# Interface mutations in a minibinder designed against transthyretin

The starting design was an 84-residue minibinder directed at transthyretin, the carrier of thyroxine and retinol-binding protein.

Target sequence: MVKILDAVKGTPAAAVALKLSKKGINGEWTHVANGVTDVTGEVDNLITEQQFPAGVYRVDFDTKAYWEAQGSTPFHEMADVVFEAHGGGHRHYTLALLLSPYSYTTTAVVSTHQ

Starting design: GEERVLEAPLPEALRFLDRLIRELARRFDGDLTREIEYLRELFRRRSGRAVFRLYRDGDYLIITIEFRDGDKTIIVTFHLRRRQ

Here is the predicted structure of the unmutated complex.
Amino acid sequence: MVKILDAVKGTPAAAVALKLSKKGINGEWTHVANGVTDVTGEVDNLITEQQFPAGVYRVDFDTKAYWEAQGSTPFHEMADVVFEAHGGGHRHYTLALLLSPYSYTTTAVVSTHQ
Amino acid sequence: GEERVLEAPLPEALRFLDRLIRELARRFDGDLTREIEYLRELFRRRSGRAVFRLYRDGDYLIITIEFRDGDKTIIVTFHLRRRQ
């Protein structure tokens, strides 16, 4: 699950484009999925949790486009999160991104399935 | 680069973070108020031990907080660039 917040306004960050990639056997990034945040700052059904194989993943967020649509000039061209997923159906991954024009904060929560 | 590490009970780690953030607020162009409020709420109802890491390379700062709460692992990373 992905959730993005605008730290300036204290609101969800809607219409933020993102791309999920997985590191392949050859060390290249392979596209897995695209998404765009909705009015709640979330992306539905990016990938199913039961079909989340082990490996190294990268999520790229187009945060520059978000800030430019707000009339601001951001410092970062993009934000990214690289993380390793361990296989098995008992782990759930939640990524949160808090956006500011000069910084960004990532939060990763790894939970066992309940 | 330069790295500092603290492992402590969560209340102690949060007090250290609060002091650090006040110092950083004087040196940054941005406002970290909502980021700090988010972090305080995220940890408000939790107990246990946290590992705090600060990595500094010139004007580039990465602050990571790792905390385990029963069956959850929470990792927060701040990506900051200090202007000189």

All structures were generated computationally, and the effects on binding were predicted from them rather than measured.

The binder's fourth strand and the loop preceding it ran antiparallel to a target strand, with binder D71, T73, I75, T77 and H79 forming backbone hydrogen bonds to target T112, V110, A108, T106 and Y104, respectively. The binder's second helix lay across the adjoining surface, where its R34 reached the target loop around A7, and its E35 and Y38 rested against target L98. Each mutant was made from, and compared with, the best design so far, termed the working design.

## The pairing strand and nearby loops

Mutation of R to N at position 81 seemed to help predicted binding. Binder R81, at the end of the pairing strand, had touched only target F75. The asparagine kept that contact and added hydrogen bonds to target H76 and the backbone of target Y102, extending the strand pairing, while binder Y38 and L42 gained contacts with target A96 and T107, respectively. A compact, uncharged amide probably suited this aromatic corner. The mutation was carried forward.

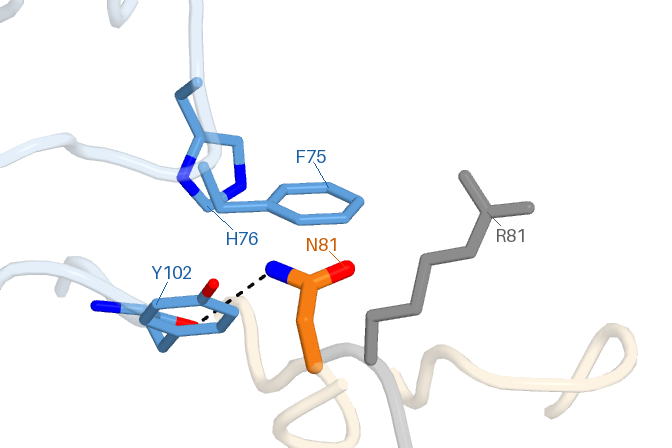
R to N at position 81 near target F75, H76 and Y102, with the old side chain in gray, the new one in orange and target residues in blue. Dashes in these pictures mark polar contacts in a single prediction; the description keeps to bonds found in a majority of the models.

With K to I at position 72, the binder was predicted to outperform the working design. The lysine had lain against target S111, whereas the isoleucine met target V109. A branched hydrophobic residue favors strand geometry and plausibly made a good partner for the valine. This mutant became the working design.

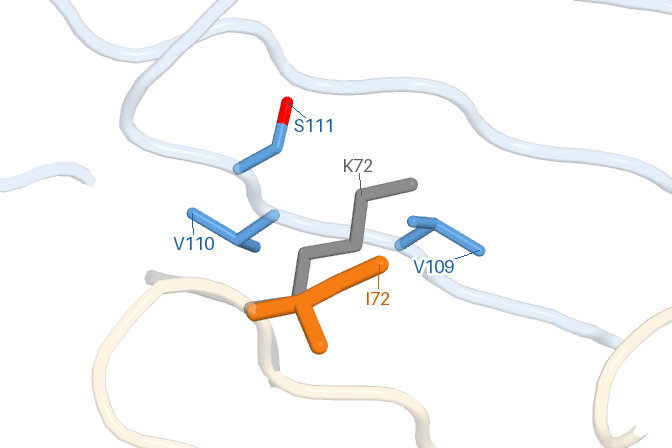
K to I at position 72, with target V109, V110 and S111.

Checked together in silico, G to L at position 30 and F to M at position 78 looked like an upgrade. The loop glycine had made no lasting contact, but the leucine reached target Y102; the methionine lay against target T105, as the phenylalanine had. Binder L80 and the backbone of binder H79 engaged target S103, and binder Y38 exchanged its packing against target L5, A96 and T107 for a hydrogen bond to T107. Covering the target's tyrosine ring or placing a more flexible side chain in the strand could have helped, but neither mutation was tested alone. Both were retained.

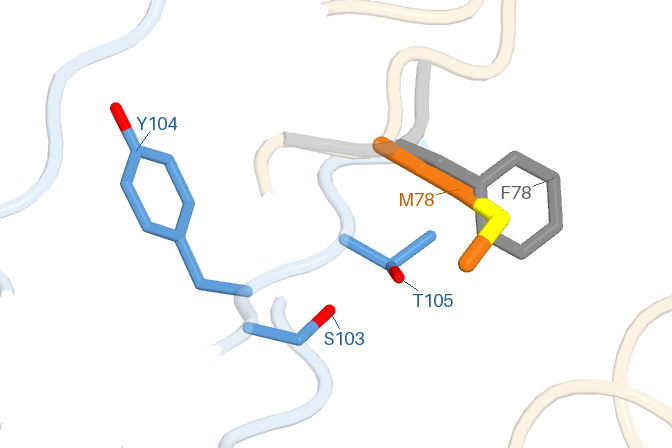
F to M at position 78, with target S103, Y104 and T105.

After mutation of D to N at position 71, computed target engagement was comparable to that of the working design. Both residues bonded to target T112 through the backbone, which may explain why removing the charge mattered little. The aspartate was kept.

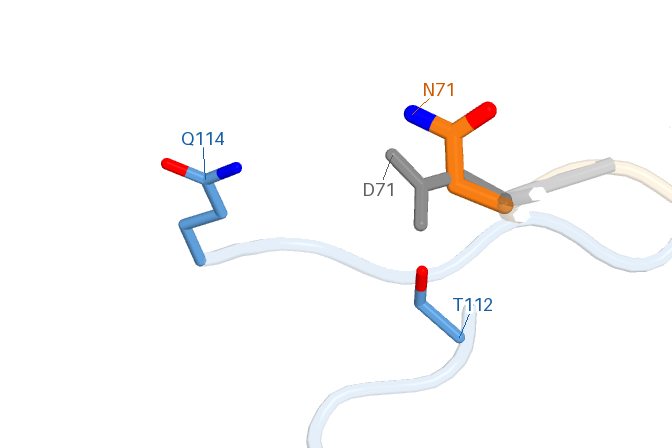
D to N at position 71, with target T112 and Q114.

Combining D to L at position 71 with I to V at position 74 seemed not to matter for predicted binding. The leucine preserved the backbone bond to target T112, and the valine, although smaller than isoleucine, still reached target V109. Neither mutation was adopted.

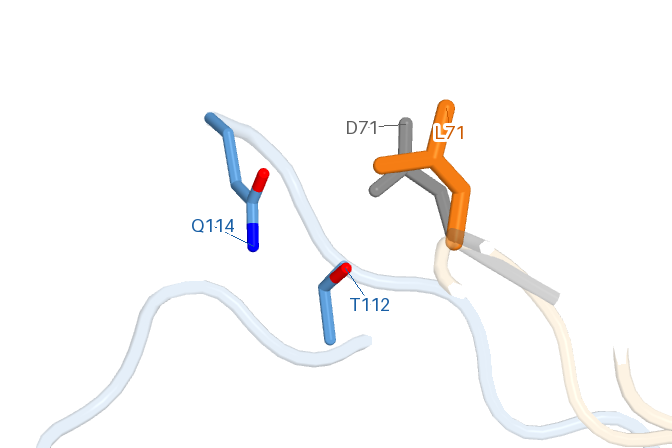
D to L at position 71, with target T112 and Q114.

## The helix and the strand beside it

When R to F at position 34 was assessed, the modelled binder performed like the working design. The arginine had hydrogen-bonded to the backbone of target A7 and V8 and touched A7 and G10. The phenylalanine gave up those bonds but kept the packing, and both it and binder Y38 reached target L5. Binder Y38 lost its bond to target T107, and binder L80 its contact with target S103. New nonpolar contact may have offset these losses. The arginine stayed.

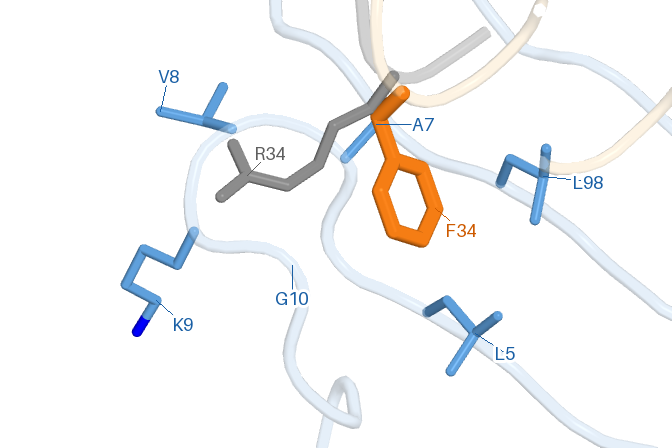
R to F at position 34, with target L5, A7, V8, K9, G10 and L98.

In silico, H to Y at position 79 looked like an even trade. The tyrosine lay against target Y104 and kept the backbone-mediated bonds to target S103 and Y104, so one ring apparently substituted for the other, although binder M78 lost contact with target T105. The working design was unchanged.

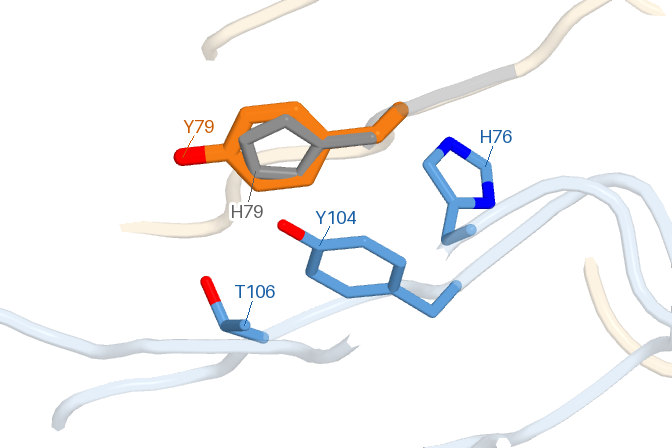
H to Y at position 79, with target H76, Y104 and T106.

With E to K at position 35 and Y to F at position 38, predicted target engagement fell far below that of the working design. The lysine kept the glutamate's contact with target L98 and hydrogen bond to S100, and also touched target S103, Y104 and T105. The phenylalanine rested against target L98 and T107 but lacked the hydroxyl to bond to T107, and binder L80 parted from target S103. The charge reversal, the missing hydroxyl or both could have been responsible. The pair was discarded.

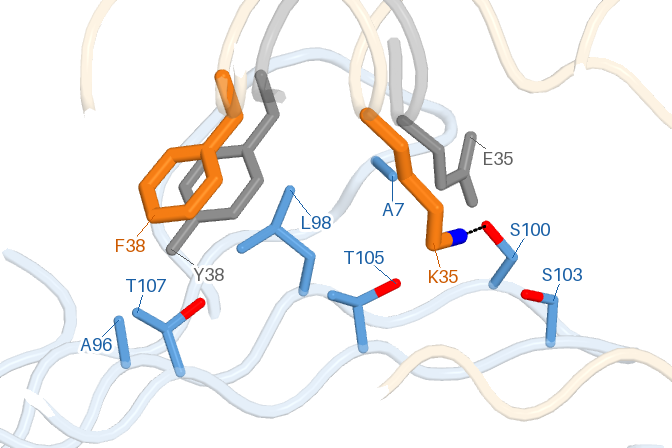
E to K at position 35 and Y to F at position 38, with target residues including L98, S100, S103, T105 and T107.

## The central strand and the aromatic corner

Together, T to S at position 77 and Q to I at position 84 seemed to hurt predicted binding. The serine maintained the backbone bond to target T106, but the isoleucine lost the glutamine's marginal contact with target Y102, and binder L80 no longer met target S103. Serine's lower strand propensity or an unpartnered hydrophobic terminus might have contributed, but their effects could not be separated. Neither was kept.

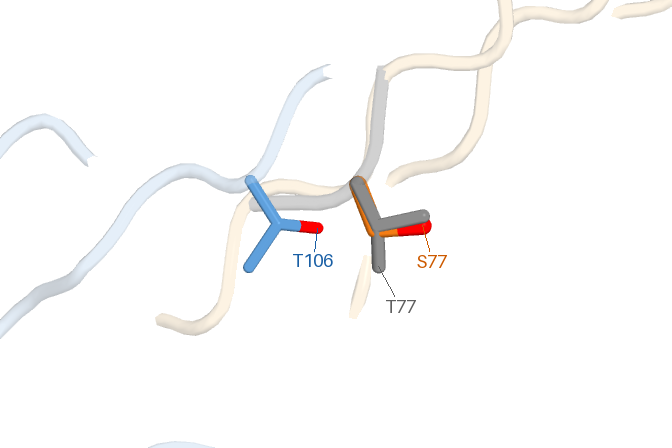
T to S at position 77, with target T106.

The mutant carrying V to E at position 76 was predicted to underperform the working design. The valine had sat against target T107; the glutamate met target T105 instead, while binder Y38 gained packing against T107. Placing a carboxylate where the helix covered the paired strands probably carried a desolvation cost. The valine was retained.

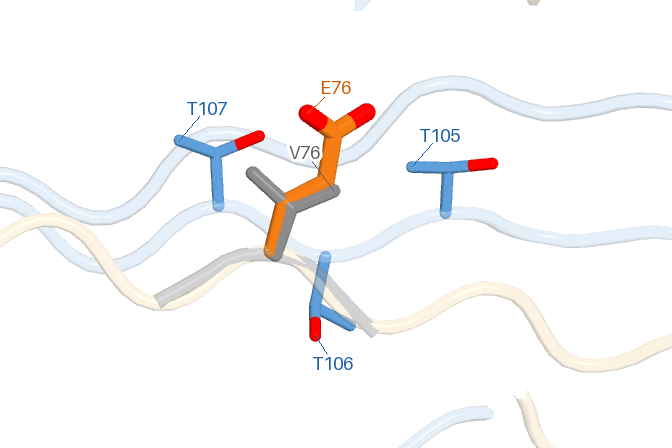
V to E at position 76, with target T105, T106 and T107.

Checked computationally, the reversion of N to R at position 81 looked like a downgrade. The arginine kept the contact with target F75 and the backbone pairing with target Y102, and even added packing against Y102. The contacts therefore did not explain the loss, although the residue's size or charge may have been unfavorable. The asparagine stayed.

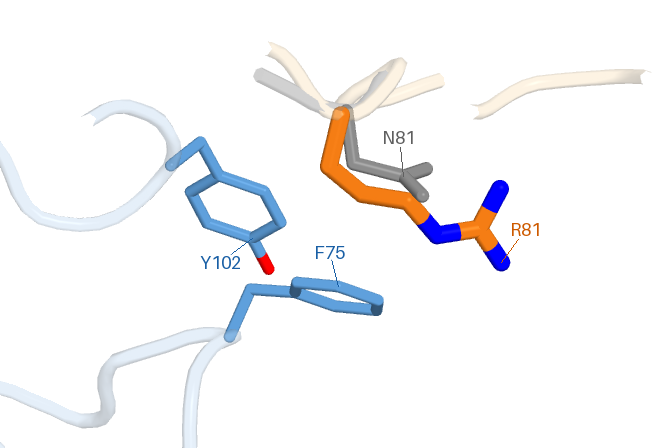
N to R at position 81, with target F75 and Y102.

Mutation of T to Y at position 77 left modelled target engagement about level with the working design. The backbone bond to target T106 persisted and the ring found no new partner, while binder M78 and L80 lost their respective contacts with target T105 and S103. Position 77 appeared to act mainly through its backbone. The mutation was not adopted.

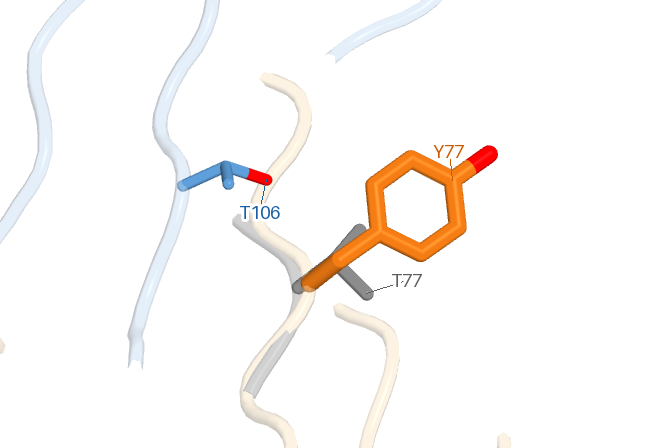
T to Y at position 77, with target T106.

Changing N to D at position 81 seemed to hurt predicted binding severely. The aspartate still touched target F75, but the backbone pairing with target Y102 disappeared, as did the bond from the backbone of binder H79 to target S103. Because aspartate and asparagine are nearly identical in shape, the likely cause was the negative charge or the loss of the amide's hydrogen-bond donor. The mutant was set aside.

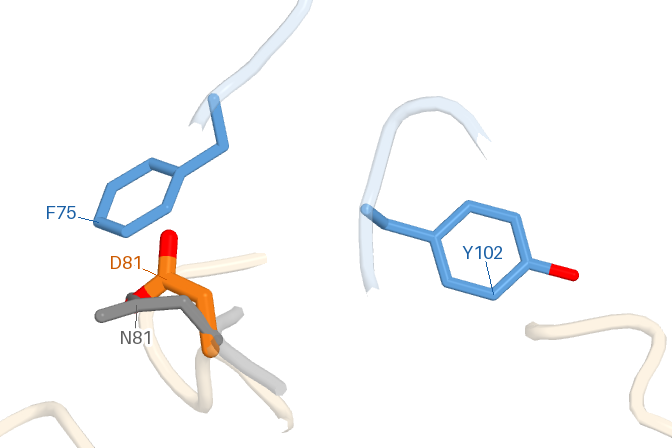
N to D at position 81, with target F75 and Y102.

With H to T at position 79, the binder was expected to perform like the working design. The threonine lost the bond to target S103 but retained both backbone pairing and packing with target Y104, suggesting that a ring was unnecessary here. The histidine was kept.

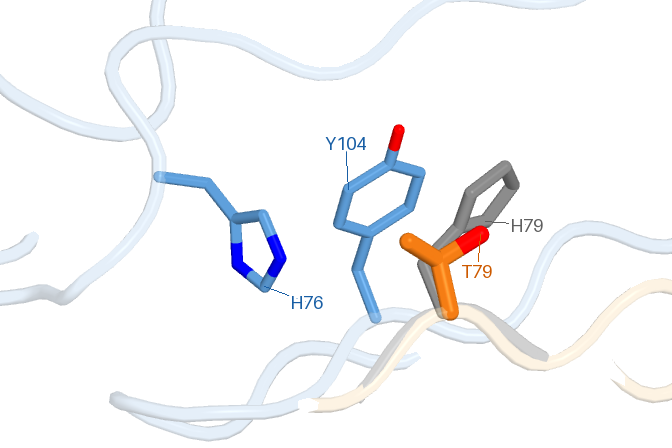
H to T at position 79, with target H76 and Y104.

## Binder loops near target Y102 and S103

In silico, L to A at position 32 looked like a step down. The leucine had only grazed target S103, and the alanine made no persistent contact. Binder L30 lost target Y102, binder R34 its bond to target V8, and binder H79 its bond to target S103. New hydrogen bonds from binder E35 to target S103 and binder N81 to target H76 apparently did not compensate. The leucine, which was retained, may have held its neighbors in position.

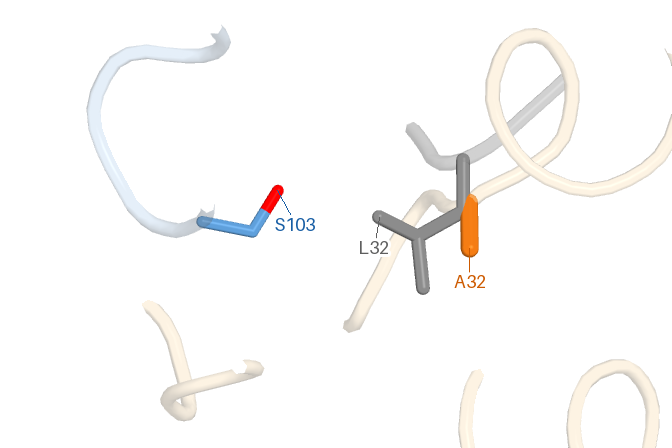
L to A at position 32, with target S103.

Mutation of R to M at position 83 reduced computed target engagement relative to the working design. Both side chains lay against target Y102; elsewhere, binder N81 gained a bond to target H76 and binder L80 lost target S103. These contacts offered no clear explanation, although arginine can form a cation–π interaction with tyrosine that methionine cannot. The arginine stayed.

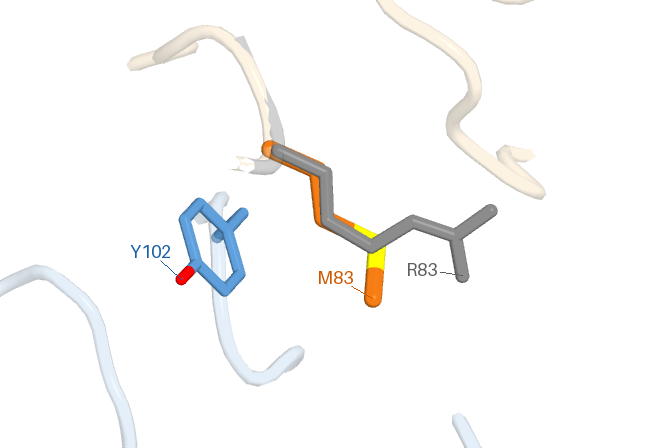
R to M at position 83, with target Y102.

## The interface as a whole

The best design overall carried G to L at position 30, K to I at position 72, F to M at position 78 and R to N at position 81. It was predicted to bind far better than the starting design, and its interface was modelled with confidence.

Final design: GEERVLEAPLPEALRFLDRLIRELARRFDLDLTREIEYLRELFRRRSGRAVFRLYRDGDYLIITIEFRDGDITIIVTMHLNRRQ

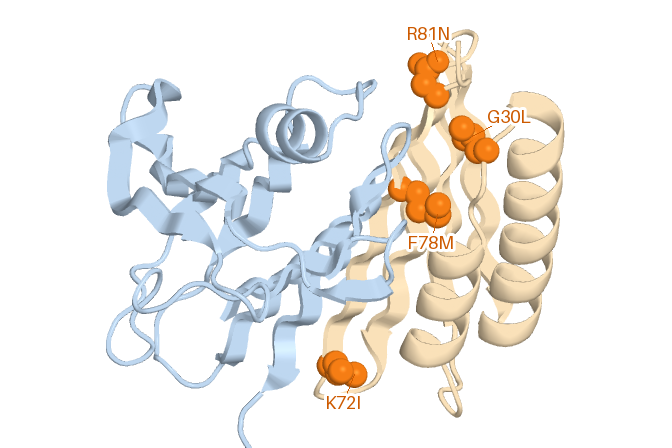
The final complex, with the target in pale blue, the binder in pale orange and side chains that differ from the start as orange spheres.

The predictions favored a binder whose backbone, at alternating positions from 71 to 81, paired with the target from T112 to Y102. Positions 71, 77 and 79 tolerated quite different side chains. Between them, the favored residues were hydrophobic: isoleucine at 72 and isoleucine or valine at 74 against target V109, and valine at 76 against target T107. Near target F75 and Y102, the predictions preferred neutral asparagine at 81, arginine at 83 and a supporting leucine at 32. Leucine at 30 and methionine at 78 were favored as a pair, as were glutamate at 35 and tyrosine at 38 over target L98, while position 34 accepted arginine or phenylalanine.

The predictions argued most strongly against aspartate at 81 and against lysine at 35 combined with phenylalanine at 38. They also disfavored arginine at 81, glutamate at 76, alanine at 32, methionine at 83, and serine at 77 combined with isoleucine at 84.